Scientist: The target is uroporphyrin-III C-methyltransferase from the Terrabacteria group, possibly a single domain of it.

Target sequence: MTTIKLARIYTQVGDQGGYRILVDRLWPRGISKANAHLDWWCKEVAPSPDLRKWFNHTAEKYPGFVARYQAELAANPAYQELKARVQAQLSVQDVILLFGAKDERHNQAVVLKACLVRDLGLPTSTTAG

Starting minibinder: HSEDEILEMIIDALNGLIYFLEDLKDQAKAEGDKELYAILSELYFEAEEMYVEEVDEYEARQQ

This is the structural model for those sequences.
Amino acid sequence: MTTIKLARIYTQVGDQGGYRILVDRLWPRGISKANAHLDWWCKEVAPSPDLRKWFNHTAEKYPGFVARYQAELAANPAYQELKARVQAQLSVQDVILLFGAKDERHNQAVVLKACLVRDLGLPTSTTAG
Amino acid sequence: HSEDEILEMIIDALNGLIYFLEDLKDQAKAEGDKELYAILSELYFEAEEMYVEEVDEYEARQQ
């Protein structure tokens, strides 16, 4: 049974299996492309520059960020490409959405996973076997 | 250096600058220096826009 996982790229630098997708616009600090072991750098799905500037890592703005980012994804062809690739990869392996943000709860990768789970009709829990 | 190698060097320099500005922004915020934080934030996002443009240019050249 395959699933979508979230991980900070700085804590999973080695190749640990699964299909590894970086969803940041900015390349991670201090990691070479050879050492990143990415299968795909899907930077075009990242939040727009204007949205990132407005959000500016401000946790109080996160509910508004979620709503605005969801609206961007609904209109973004890169999200459709991400969705198709994730669906294909889940037939054979886990998908790992990688991000750099220190706040593991209030970032764009959390929103992306939730959108993918909803749009691909995936289980919302792994405990019900 | 080829033109592609020069673009890679510019992209790497912008990447480093952005993270350096992020460190300075975090320090200014922790110290409560709102005026400095605002200045650093503008520089940070300007550098990020340049980075995005140069990465896009580099990738277009690979086609």

Colleague: Every structure and outcome here is predicted by computation, with nothing measured in an assay.

Scientist: What's the binding verdict on Y19H in the binder's first helix?

Colleague: Unfavorable: weaker predicted binding than the starting design, which remains the running best. Y19 lies against the target's loop residues L26, P28 and R29 and hydrogen bonds to the backbone of W27 in that loop. Histidine keeps all of these contacts, so they don't explain the loss. Its smaller, more polar ring may cover the surface less well.

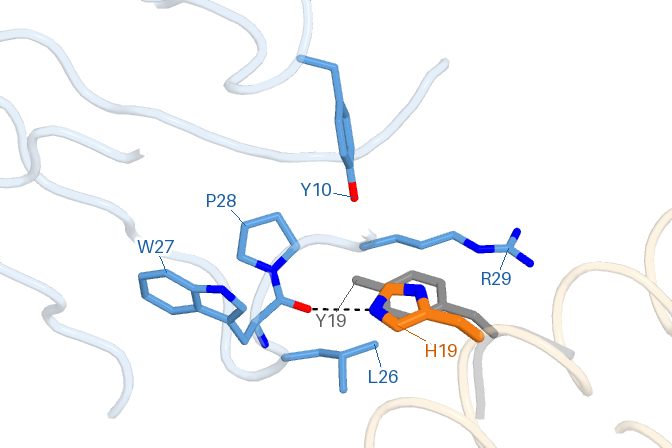
Y19H is shown with the old side chain in gray, the new one in orange, and target residues Y10, L26, W27, P28 and R29 in blue. These views use one predicted model apiece and draw its polar contacts as dashes; the text goes by what most predictions agree on, which may be fewer bonds.

Scientist: How does E22D, in the same helix, affect binding strength?

Colleague: Predicted strength is essentially unaffected. E22 only grazes the target's H57, and the shorter aspartate makes no lasting contact, so there seems to be little to lose. The binder keeps E22.

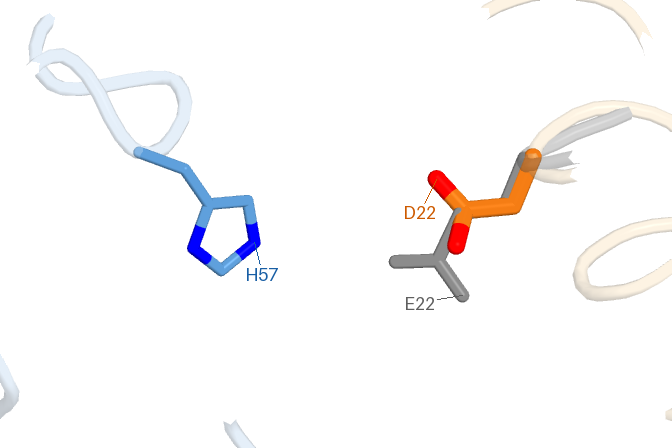
E22D is shown with target residue H57.

Scientist: Were the binder to carry V52T in its second helix, how would it fare?

Colleague: Likely on par with the running best. V52 rests against the target's R25, whereas threonine, similar in size but polar, only brushes it. That reduced packing appears to cost little. V52 stays.

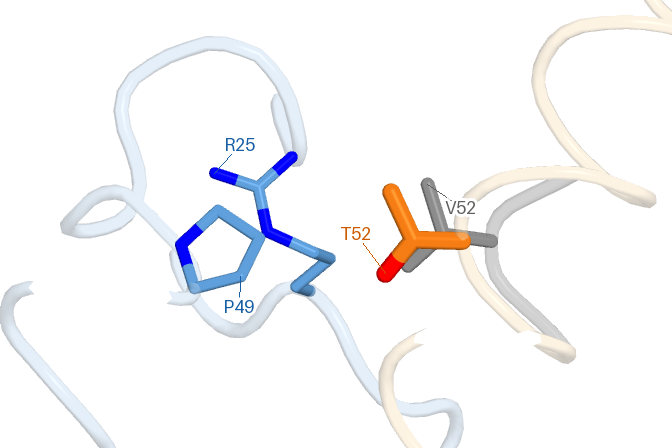
V52T is shown with target residues R25 and P49.

Scientist: What does E59D do to the interaction?

Colleague: It is predicted to tighten it. Near the end of the binder's second helix, both acids form a salt bridge with the target's K43 while sitting close to its negatively charged E44. The shorter aspartate might balance that attraction and repulsion better, but the unchanged contacts don't establish a reason. E59D joins the running best.

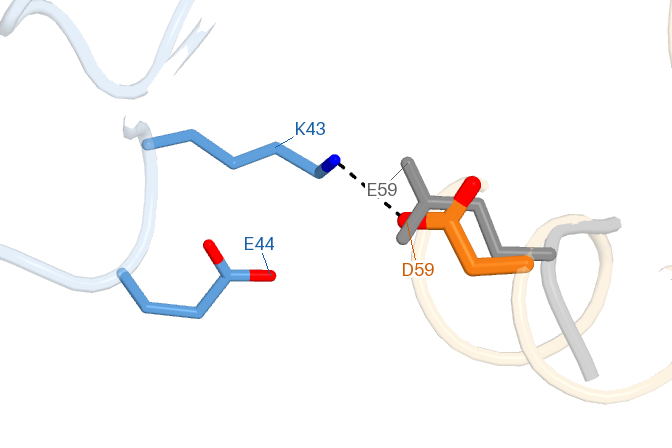
E59D is shown with target residues K43 and E44.

Scientist: Quick check on E42K/F45W, both in the second helix: gain, loss, or wash?

Colleague: A predicted gain. Binder position 42 has no stable target contact in either the running best or this variant. W45, like F45, lies against R52 and K53 on a target helix, and its larger ring may cover more of their long side chains. Meanwhile, the binder's K25 loses its hydrogen bond to the target's N56. Neither replacement is tested alone, so neither can take the credit, and both are carried forward.

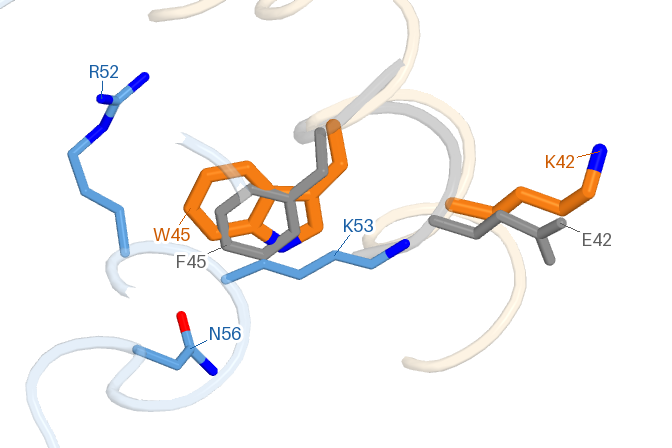
E42K/F45W is shown with target residues R52, K53 and N56.

Scientist: Back in the first helix, what's the verdict on E22M?

Colleague: Indifferent: no real change in predicted binding. Neither glutamate nor methionine engages the target steadily here, so the hydrophobic side chain apparently finds nothing to settle against. The running best retains E22.

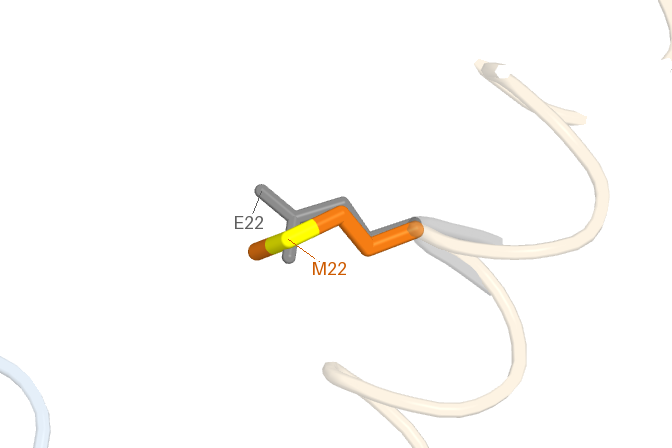
E22M is shown with no target residue near enough to be drawn.

Scientist: What impact does Y19G/D56Q have on binding strength?

Colleague: Predicted strength falls sharply. In the first helix, glycine gives up the tyrosine's packing against the target's P28 and R29 and its hydrogen bond to W27, making only a backbone hydrogen bond with R29. In the second, neutral glutamine loses the salt bridge from D56 to the target's R25. A new hydrogen bond between the binder's Y44 and the target's R52 doesn't make up the difference. Either replacement or both could be responsible, and neither is kept.

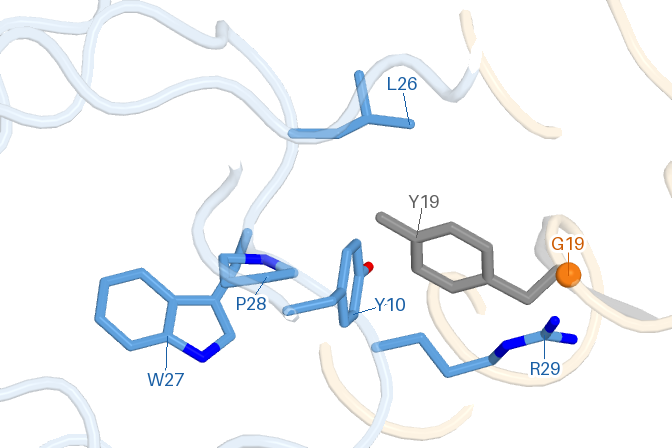
The Y19G replacement is shown with target residues Y10, L26, W27, P28 and R29.

Scientist: How would a binder carrying V55T compare with the running best?

Colleague: Likely better. V55, in the second helix, leans against the target's K43, while threonine instead hydrogen bonds to the target's R25. Exchanging a methyl group for a hydroxyl plausibly suits a spot flanked by basic side chains, adding a polar partner without extra bulk. This variant becomes the running best.

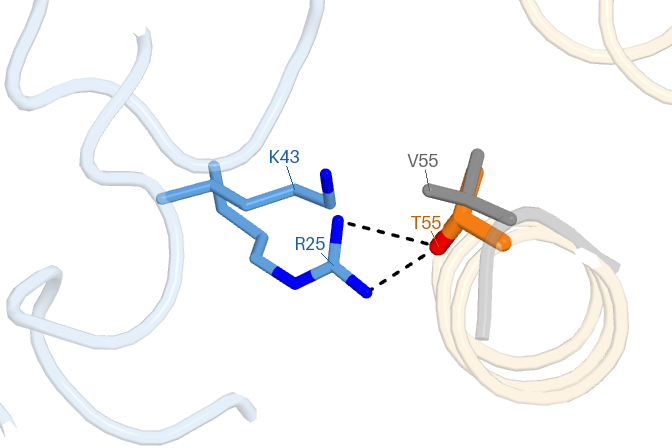
V55T is shown with target residues R25 and K43.

Scientist: Tell me what D23Q does to the interaction.

Colleague: It loosens the modelled interaction. D23, in the first helix, forms a salt bridge with the target's R29, and uncharged glutamine finds no stable partner. The binder's Y19 also loses its packing against the target's P28, which suggests that the charge pair helps seat the helix along this loop. D23 stays.

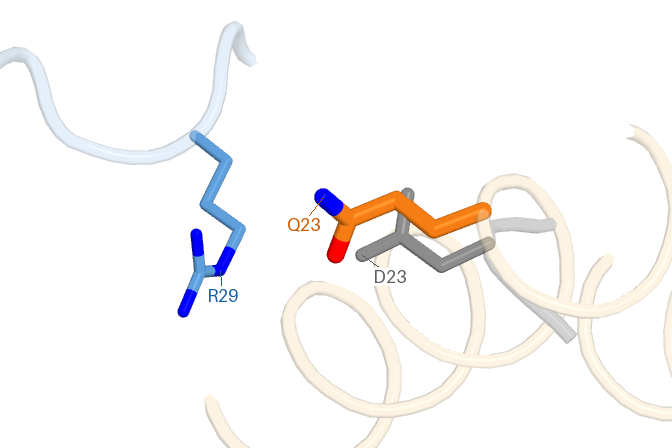
D23Q is shown with target residue R29.

Scientist: Is E48D a gain, a loss, or a wash?

Colleague: A wash, by prediction. From the second helix, E48 touches the target's L26 and forms a salt bridge with its R52. Aspartate loses the L26 contact but preserves the bridge, so charge seems to matter more here than length. The running best keeps E48.

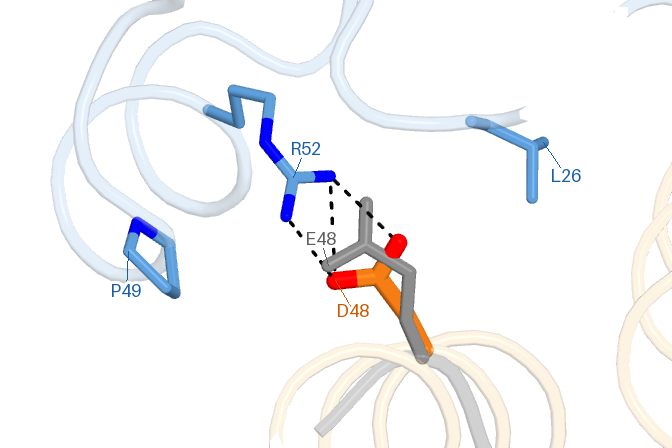
E48D is shown with target residues L26, P49 and R52.

Scientist: What's the binding verdict on N15W?

Colleague: Strongly unfavorable: much weaker predicted binding. N15, in the first helix, hydrogen bonds to the backbone of the target's W27. Tryptophan also makes that bond and adds packing against the target's W27 and R29. Elsewhere, though, the binder's Y19 comes away from the target's P28, and the binder's E49 ends up near a like charge, the target's D50. The bulky ring may shift how the two proteins meet, making local contacts at the expense of the wider fit. N15 stays.

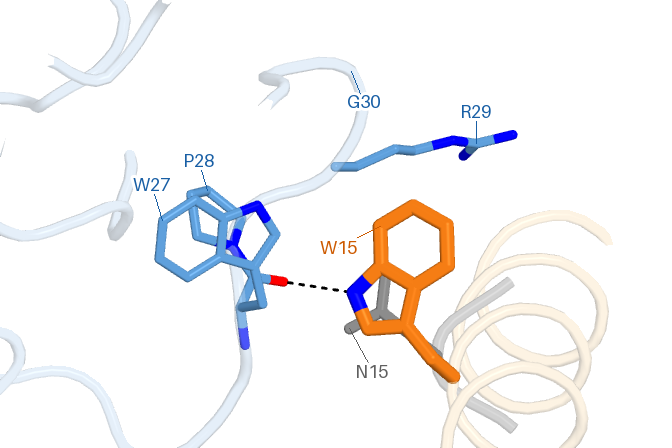
N15W is shown with target residues W27, P28, R29 and G30.

Scientist: How does binding strength respond to Y51H?

Colleague: It is predicted to drop steeply. Y51 reaches from the second helix to lie against the target's L26 and hydrogen bond to the backbone of its W27. Histidine keeps the packing but loses the bond, probably because it cannot reach as far as the tyrosine hydroxyl.

The effects also spread. The binder's V52 and T55 lose their hydrogen bonds to the target's R25, and the target's L26 loses contact with the binder's E48, although it gains one with Y19. I infer that Y51 helps position this whole stretch of helix. It stays in the running best.

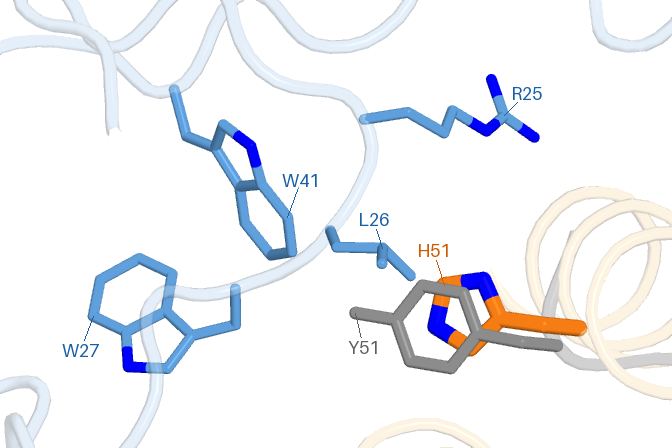
Y51H is shown with target residues R25, L26, W27 and W41.

Scientist: Were the binder to carry V52I, how would it do?

Colleague: Probably about as well as the running best. In the second helix, V52 now makes a backbone hydrogen bond to the target's R25 and nestles against both R25 and P49. Isoleucine does the same, so its extra carbon seems to fit without adding anything useful. V52 is retained.

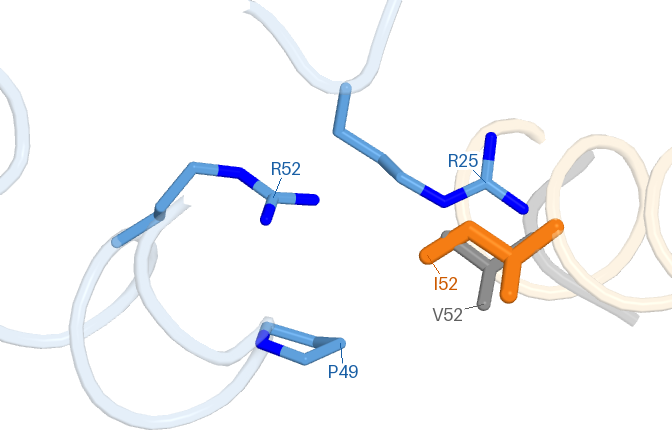
V52I is shown with target residues R25, P49 and R52.

Scientist: What does Y19W/T55D do to the interaction?

Colleague: Nothing notable; the predicted interaction holds. In the first helix, W19 keeps the hydrogen bond to the target's W27 backbone and the packing against R29, while trading contact with P28 for L26. In the second, D55 replaces threonine's hydrogen bond to the target's R25 with packing against that residue and salt bridges to both R25 and K43. Both replacements may be neutral, or one may offset the other. Neither is carried forward.

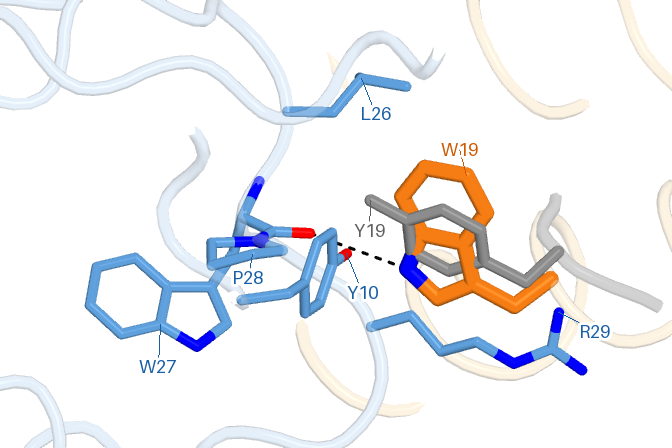
The Y19W replacement is shown with target residues Y10, L26, W27, P28 and R29.

Scientist: Quick check on Y19Q: gain, loss, or wash?

Colleague: A large predicted loss. Glutamine still touches the target's R29, but the packing against P28 and the hydrogen bond to the W27 backbone both disappear. It can form hydrogen bonds in principle, but its flexible chain may not hold the polar group in place as a ring does. Y19 stays.

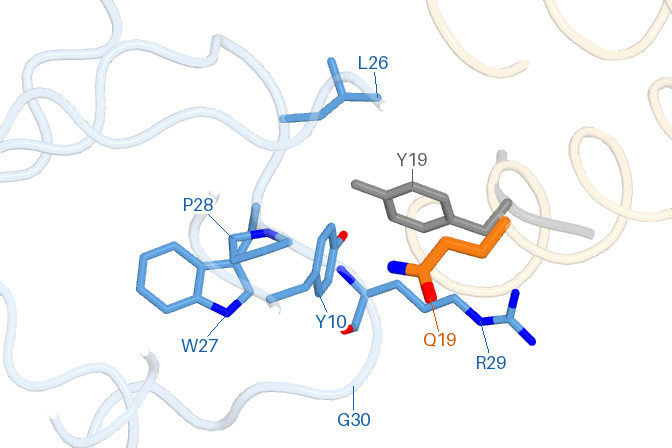
Y19Q is shown with target residues Y10, L26, W27, P28, R29 and G30.

Scientist: What's the verdict on Y19M?

Colleague: Unfavorable: far weaker predicted binding. Methionine likewise keeps only the contact with the target's R29, losing P28 and the bond to W27. Hydrophobic bulk alone appears insufficient. Of the residues tried at binder position 19, only the aromatic ones bond to the target's W27 backbone, and histidine's poorer showing suggests that ring size or polarity matters too. The running best is unchanged.

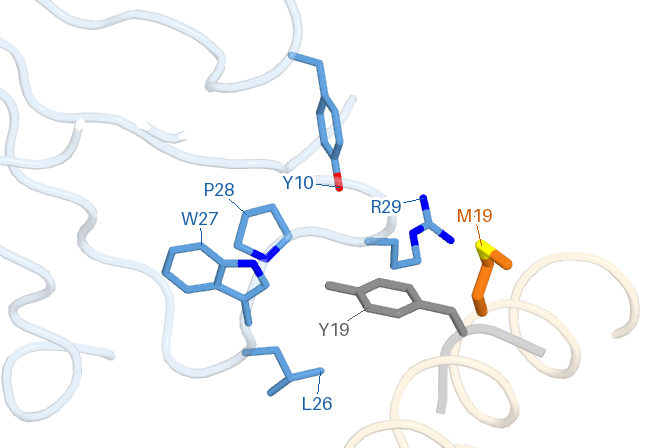
Y19M is shown with target residues Y10, L26, W27, P28 and R29.

Scientist: Which design comes out best overall?

Colleague: The one carrying E42K/F45W/V55T/E59D. It is predicted to bind far better than the starting design, and its interface is modelled with confidence.

Final sequence: HSEDEILEMIIDALNGLIYFLEDLKDQAKAEGDKELYAILSKLYWEAEEMYVEETDEYDARQQ

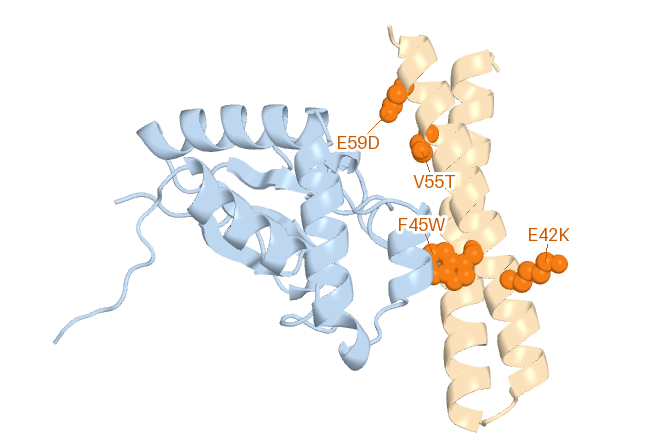
The whole final complex is shown with the target in pale blue, the binder in pale orange, and the side chains changed by E42K/F45W/V55T/E59D as orange spheres.

Scientist: So what does this target want from a binder?

Colleague: The predictions favor a close fit along the target's loop from R25 to R29. The binder's N15, Y19 and Y51 all hydrogen bond to the W27 backbone there. Its I18, E48 and Y51 lie against the target's L26, and Y19 covers P28 and R29. That points to a compact polar residue at binder position 15 and tyrosines at 19 and 51. Tryptophan may also serve at 19, though it is seen only alongside T55D.

Around that loop, the predictions favor acidic or polar partners for the target's basic residues. The binder's D23, E48, D56 and D59 pair with the target's R29, R52, R25 and K43, respectively, although D56 is never changed alone. Either acid serves at binder position 48, aspartate does better than glutamate at 59, and threonine does better than valine at 55. An aromatic ring at 45 covers the target's R52 and K53, with tryptophan favored as part of E42K/F45W. Binder positions 22 and 52 tolerate the replacements tried.

The predictions argue against a bulky ring at 15, smaller or nonaromatic residues at 19, removing the charge at 23, and a side chain at 51 that misses the target's backbone. They also caution against judging a replacement by its new contacts alone, since it can disturb others across the interface.